How does a binder hold a surface where greasy helical side chains lie among charged groups and loops with exposed backbone? It must cover the nonpolar parts while compensating the polar groups for the water they lose. Here that surface belongs to the Arf-GAP domain of Caenorhabditis elegans cnt-1 (Arf-GAP with ANK repeat and PH domain-containing protein), and the binder is a 121-residue nanobody.

Target: TTAFEQVRRVPGNEVCADCGSPAPKWVSINLGVVLCIECSGAHRSLGVQTSKVRSLCMDSIDNELRDVLLALGNRQVNEIFLAHLPPADSIVPPQINEKSARPAREAWIKAKYVERRFAVAEDTRA

Starting nanobody: QWQLVESGGGLVQAGGSLRLSCTASGFPLTLLVVGWYRQTAGNEREWVALINRYDRTLYADSVKGRFTISRDNAKNTVYLQMNSLKPEDTAVYYCTALILRLRLHRLQLYWGQGTPVTVSS

Predicted starting complex, target first:
């Protein structure tokens, strides 16, 4: 079983972390999220200091990165970045889906990761 | 500044057991994975066991069925139960924590000081 197949089987990685598209094949190695090709493109526009995108099926994955990705999963990362979502009809910008156009994807992804509009407070302890 | 504190290492005969503990001064909300790596003399560190926030566990093939990782969130502690120990398990065992640094957009791995385990034949 390849590293790609192993990472895909992690709970939460069945769908893109951002839009829910099935069978995502890309990963942001600094954020730990598995992404569809369209959302990976939106991530790439943020710059490598914000999101470093790699192809799971074409790029080699070293053992350390593989171990990290196998332990993570989109569900855990989304708990951090989407900890404080308002009710669905009040979310601004609107959440995206697999049919969303590129500008909508970019707006959502920027709000989620750059503005951290819905994230836990970084200095908060449980 | 928080820390990982390990304990439980020592000398044990082959076939024996040890339980390692790793206590944090407080787990931040962005802590995603805790686990254990080990390093034998002259080699790179290798992962041993990892546990995430949903209690999904992962084990290196060399320890499957013999080692069990668990955690106690009330005590901010992670345990590694090591059974059926072999001389090749001799290593320095490091507790590690993977934390997402939100403003830095970075997954950062923190390491404890290491606790030596020696398994004699």
């Amino acid at each position: 079983t390849t590293a790609f197949e192993q990472v895909r089987r992690v709970p939460g990685n069945e769908v893109c972390a951002d839009c829910g598209s099935p069978a995502p094949k890309w990963v942001s190695i600094n954020l730990g999220v598995v992404l569809c090709i369209e959302c990976s493109g939106a991530h790439r526009s943020l710059g490598v200091q914000t999101s470093k995108v790699r192809s799971l099926c074409m790029d080699s994955i070293d053992n350390e990165l593989r171990d990290v990705l196998l332990a993570l999963g989109n569900r855990q990362v989304n708990e951090i970045f989407l900890a404080h979502l308002p009710p669905a009809d009040s979310i601004v910008p609107p959440q995206i889906n697999e049919k969303s156009a590129r500008p909508a994807r970019e707006a959502w992804i920027k709000a989620k990761y750059v503005e951290r509009r819905f994230a836990v407070a970084e200095d908060t302890r449980a | 500044q928080w820390q990982l504190v390990e304990s439980g290492g020592g000398l044990v005969q082959a076939g024996g057991s040890l339980r390692l503990s790793c206590t944090a001064s407080g787990f931040p909300l962005t802590l995603l994975v805790v686990g254990w790596y080990r390093q034998t003399a002259g080699n790179e560190r290798e992962w041993v066991a990892l546990i995430n926030r949903y209690d999904r566990t992962l084990y290196a093939d060399s320890v499957k069925g013999r080692f069990t990782i668990s955690r106690d969130n009330a005590k901010n502690t992670v345990y590694l139960q090591m059974n059926s120990l072999k001389p090749e398990d001799t290593a320095v065992y490091y507790c590690t924590a993977l934390i997402l640094r939100l403003r830095l957009h970075r997954l950062q791995l923190y390491w404890g000081q290491g606790t030596p385990v020696t398994v004699s034949s």

However plausible, all structures and binding effects here are computed, not measured. Numbering is sequential along each chain, without an antibody scheme. Mutations are always in the binder, and each design is built on and compared with the incumbent, the best so far.

Q: Is Y54->N a gain-of-affinity mutation?

A: No, predicted affinity is about unchanged, so the starting design stays. In CDR2, Y54 rests against target R75, Q76 and E79 and hydrogen-bonds to E79. Asparagine covers less but bonds to both Q76 and E79, which may compensate.

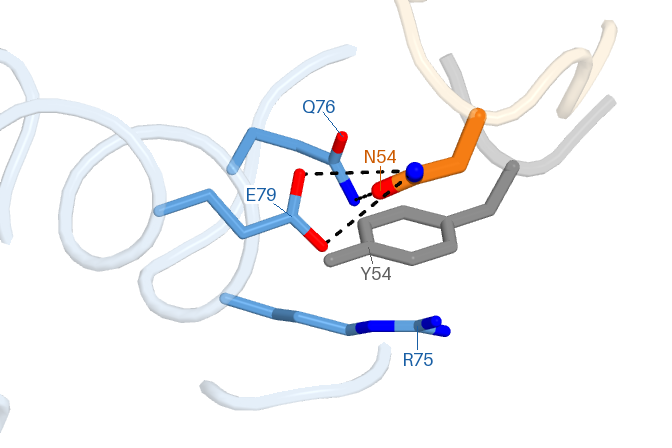
Y54->N beside target R75, Q76 and E79, with the old side chain gray, the new one orange and target residues blue. Each close-up shows one of several predicted models, with close polar atoms joined by dashes; the description keeps to bonds found in a majority of the models.

Q: Would L32->Y strengthen the binder's grip?

A: No, the predicted grip is far weaker. L32 in CDR1 sits against target L72 and I80. The variant cannot be placed reliably, so it is only an inference that a larger, hydroxyl-bearing ring fits this nonpolar spot poorly.

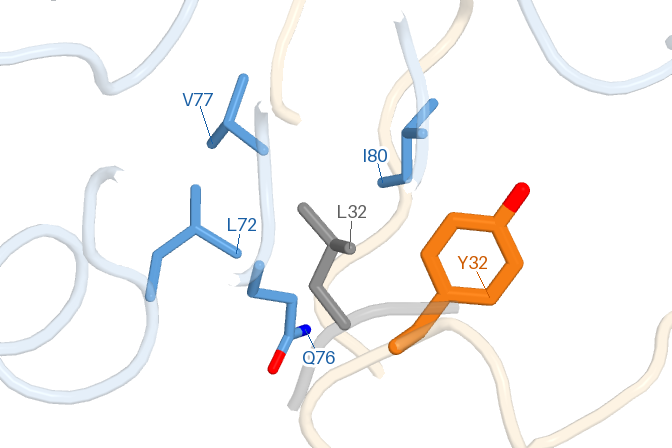
L32->Y with target L72, Q76, V77 and I80.

Q: Quick check on R103->Q: gain, loss, or wash?

A: A predicted wash, and not kept. In CDR3, glutamine gives up arginine's salt bridge to target E122 but retains the backbone hydrogen bond to it and the contact with target R116. The charge seems dispensable.

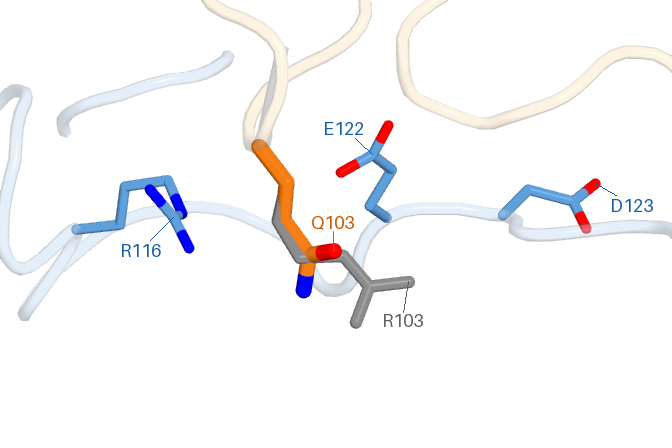
R103->Q with target R116, E122 and D123.

Q: Is the design with L29->S, V33->F and H105->F better, worse, or tied?

A: Better, by prediction, and it becomes the incumbent. In CDR1, S29 trades contact with target T124 and A126 for a hydrogen bond to the A121 backbone, while F33 reaches target V68 as well as A71. In CDR3, F105 loses histidine's bond to the target Y113 backbone but adds V114 to its contacts with L31 and T50. Extra nonpolar burial may help, though no mutation is isolated.

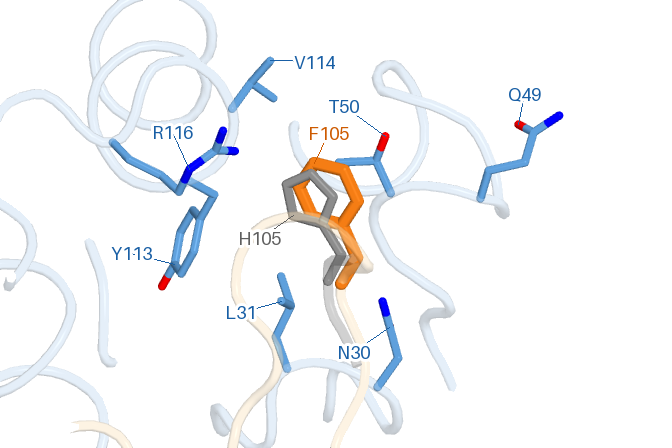
H105->F with target N30, L31, T50, Y113 and V114.

Q: Is binding diminished with F33->M, R53->E and R56->F?

A: Yes, predicted binding is greatly diminished. M33 loses target V68. In CDR2, F56 touches target V10 and P11 but lacks arginine's hydrogen bond to the L70 backbone. E53 keeps its backbone bond to target Q76, yet may be repelled by nearby E79. Any of these could contribute.

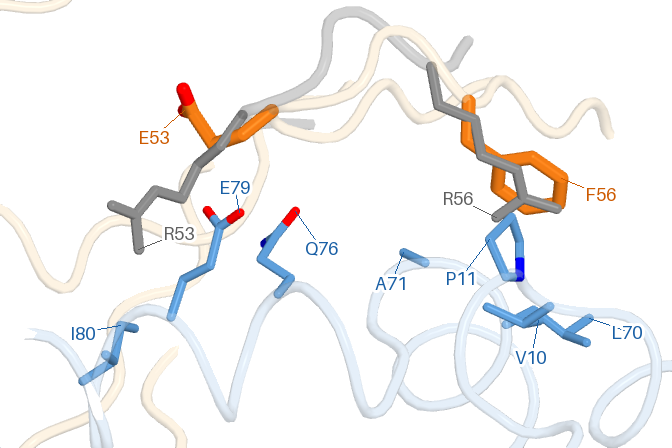
R56->F and R53->E with target V10, P11, L70, Q76 and E79.

Q: After L109->F, does the nanobody bind more or less avidly?

A: More avidly, the prediction says, and F109 is carried forward. This CDR3 leucine touches target E64 and V68; the ring touches only V68. Elsewhere, binder F33 gains target L72, and binder R101 bonds to the target A126 backbone, so the benefit may be indirect.

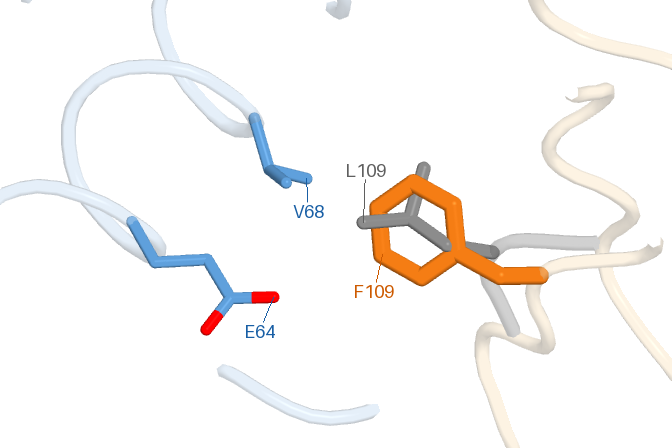
L109->F with target E64 and V68.

Q: Do I99->L and Q108->E together raise affinity?

A: No, computed affinity is much the same, and neither is kept. In CDR3, position 99 makes no lasting contact either way. E108 gains a salt bridge to target R125, but binder R101 and R106 also approach that arginine, perhaps cancelling the attraction.

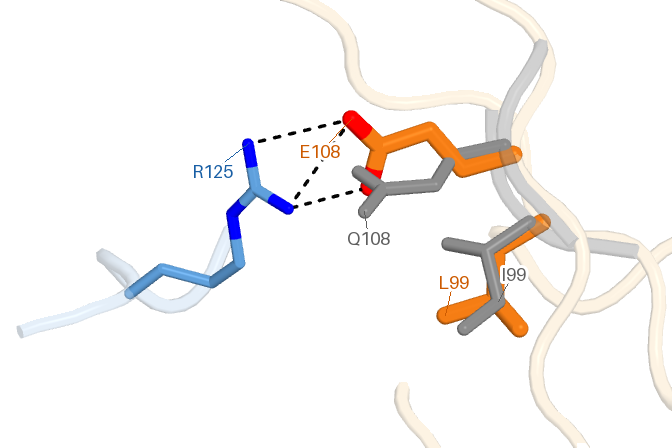
Q108->E and I99->L with target R125.

Q: Would T30->N tighten the hold on the target?

A: No, it weakens the modelled hold. In CDR1, threonine leans on target I80, whereas asparagine only grazes I80, E122 and D123. Threonine's methyl group probably suits isoleucine better than an amide does.

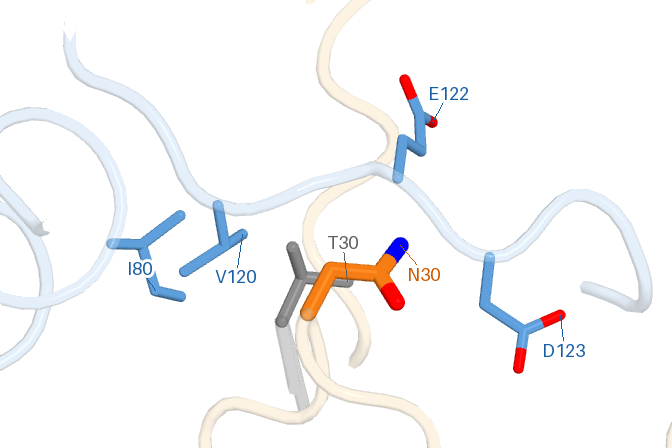
T30->N with target I80, V120, E122 and D123.

Q: I99->L alone: gain, loss, or wash?

A: A wash in the prediction, so I99 stays. Neither isomer steadily touches the target, which fits the indifference.

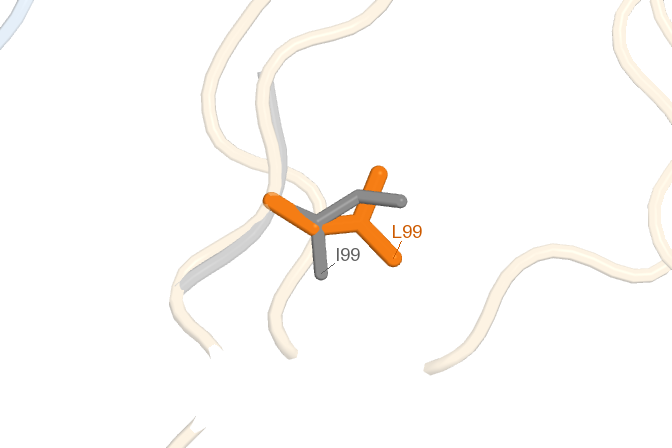
I99->L, with no target residue near enough to draw.

Q: Which tag fits R56->F, R101->M and R103->W together: better, worse, or tie?

A: Worse, as computed. F56 shifts from target P11 to L70 and A71. M101 loses the hydrogen bond to the target A126 backbone. W103 lies against target R116, removing a like-charge pairing, but loses its backbone bond to E122. The lost bonds may outweigh the new packing.

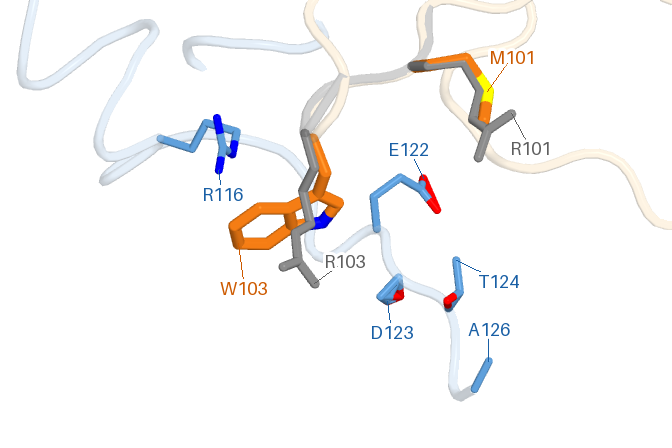
R103->W and R101->M with target R116, E122 and A126.

Q: Is binding diminished with F33->V and Y54->N?

A: No, predicted binding is enhanced, and this becomes the incumbent. V33 keeps target A71 but releases V68 and L72. N54 keeps the hydrogen bond to target E79 without tyrosine's packing. The contacts only shrink, so they do not explain the gain.

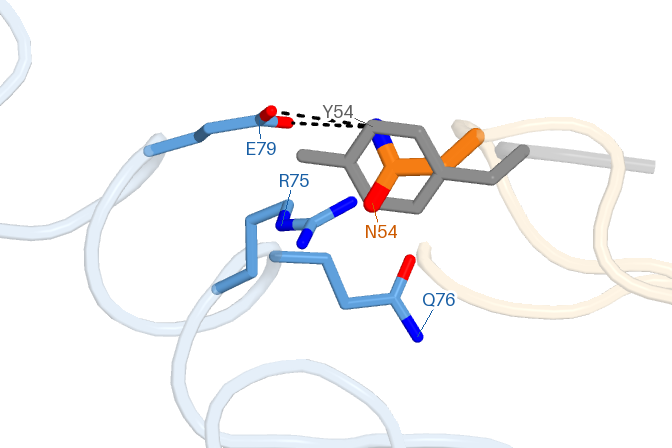
Y54->N with target R75, Q76 and E79.

Q: After N54->Y and T57->P, is binding more or less avid?

A: Apparently neither; modelled binding looks unchanged, and the incumbent stands. Tyrosine again spreads over target R75, Q76 and E79, while CDR2 position 57 has no steady contact before or after. The ring's extra packing seems to add little.

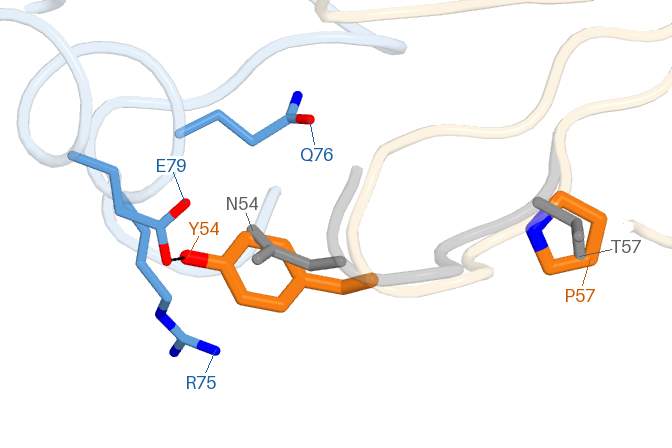
N54->Y and T57->P with target R75, Q76 and E79.

Q: Are N52->I, R103->Y and F105->V a gain-of-affinity combination?

A: No, expected affinity falls sharply. In CDR2, isoleucine cannot make asparagine's hydrogen bond to the target A71 backbone. V105 retains target N30 and L31 but loses T50 and V114. Y103 exchanges the salt bridge to target E122 for a backbone bond. Since that charge seemed dispensable earlier, positions 52 and 105 are likelier causes.

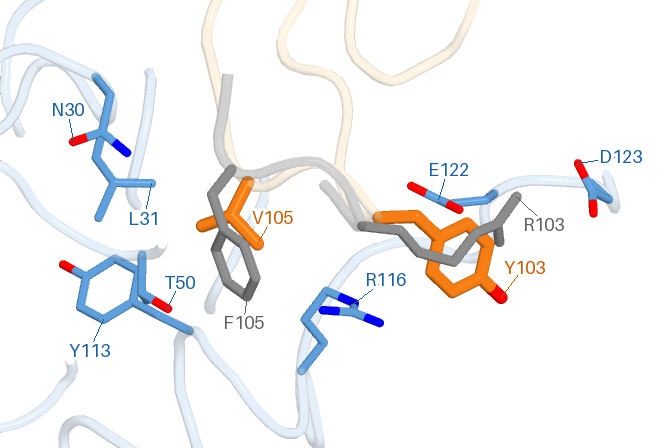
F105->V and R103->Y with target L31, T50, R116 and E122.

Q: Would V33->W, L58->M and L100->K strengthen the grip?

A: No, the computed grip weakens greatly. W33 hydrogen-bonds to target Q76 and the A71 backbone, while binder N52 loses its own bond there. In CDR2, M58 lets go of target L70 and A71. In CDR3, K100 bonds to the target N30 backbone but brings a charge beside L31 and F81, probably a costly place to shed water. The blame cannot be apportioned.

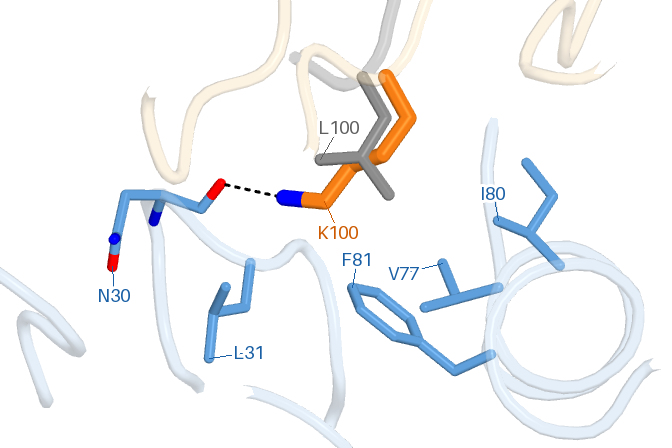
L100->K with target N30, L31, I80 and F81.

Q: Quick check on R103->N with F105->S: gain, loss, or wash?

A: A predicted loss. N103 drops the salt bridge and merely brushes target R116 and E122. S105 keeps the backbone bond to target N30 and contact with T50, but loses L31 and V114. Serine is plausibly too small and polar for that patch, though N103 may contribute.

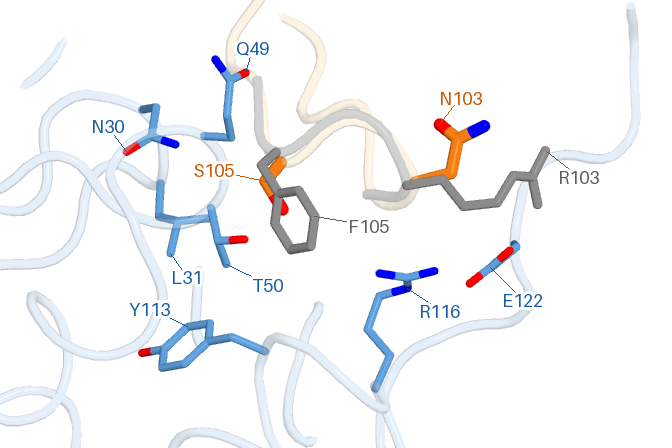
F105->S and R103->N with target N30, L31, T50, R116 and E122.

Q: Better, worse, or tie for S29->L with F105->H?

A: Worse, by prediction. L29 settles against target V120, which serine scarcely reaches. H105 regains its bond to the target Y113 backbone but loses V114. This again suggests that nonpolar coverage matters at 105, although the two reversions are not separated.

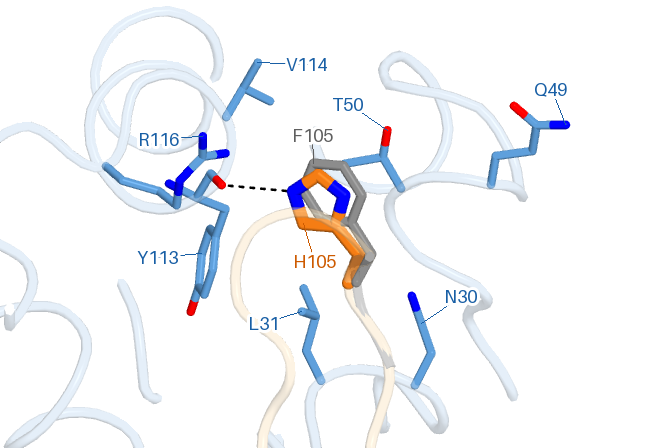
F105->H with target L31, T50, Y113 and V114.

Q: Is binding diminished with R53->D, L58->V and R106->L?

A: Yes, modelled binding drops steeply. D53 replaces a salt bridge to target E79 with a like-charge encounter. The shorter V58 loses target A71 and hardly reaches L70. CDR3 position 106 only skims target N30 either way, so repulsion and lost packing are the likelier causes.

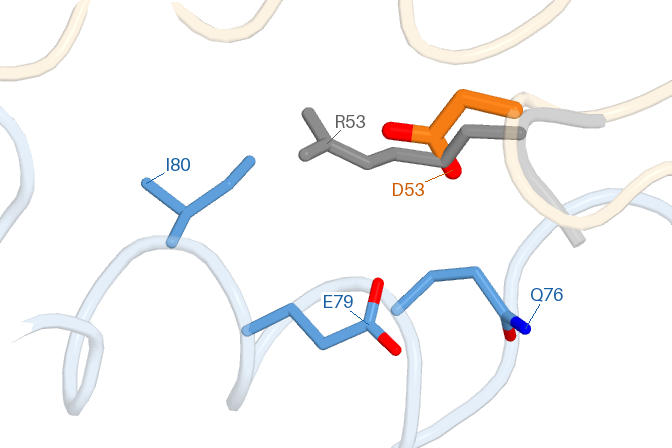
R53->D with target Q76, E79 and I80.

The best design overall carries L29->S, Y54->N, H105->F and L109->F, with valine restored at 33. It is predicted to bind far better than the start, through a confidently modelled interface.

Final nanobody: QWQLVESGGGLVQAGGSLRLSCTASGFPSTLLVVGWYRQTAGNEREWVALINRNDRTLYADSVKGRFTISRDNAKNTVYLQMNSLKPEDTAVYYCTALILRLRLFRLQFYWGQGTPVTVSS

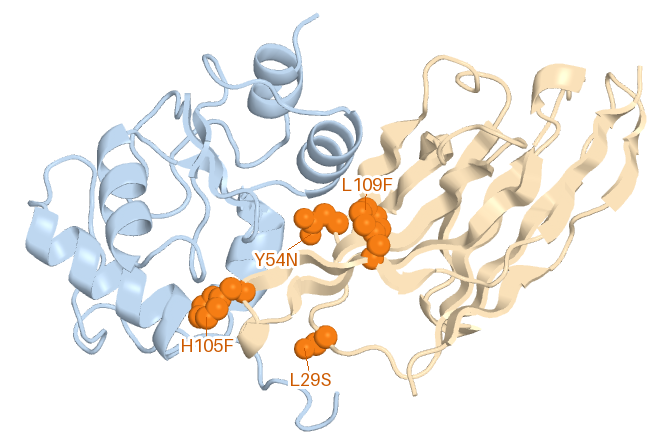
The final complex, with the target pale blue, the binder pale orange and side chains that differ from the start as orange spheres.

For this target, the predictions favor a nonpolar core: binder T30, L32, V33, L58, L98, L100 and L102 together cover target L70, A71, L72, I80 and F81. They favor phenylalanine at 109 against target V68 and, on evidence from combined mutations, at 105 against target L31, T50 and V114.

Around that core they favor polar partners: binder N52, R56 and R101 bonding to target backbone, R53 facing target E79, and the main chain at 105 and 107 bonding to target N30. Binder position 54 accepts tyrosine or asparagine, 99 isoleucine or leucine, and 103 arginine or glutamine.

The predictions disfavor tyrosine at binder 32 and asparagine at 30. Less certainly, because these mutations come in groups, they disfavor an acid at 53, lysine at 100, smaller residues at 105, replacing L58, and nonpolar substitutes for the side chains that bond to target backbone.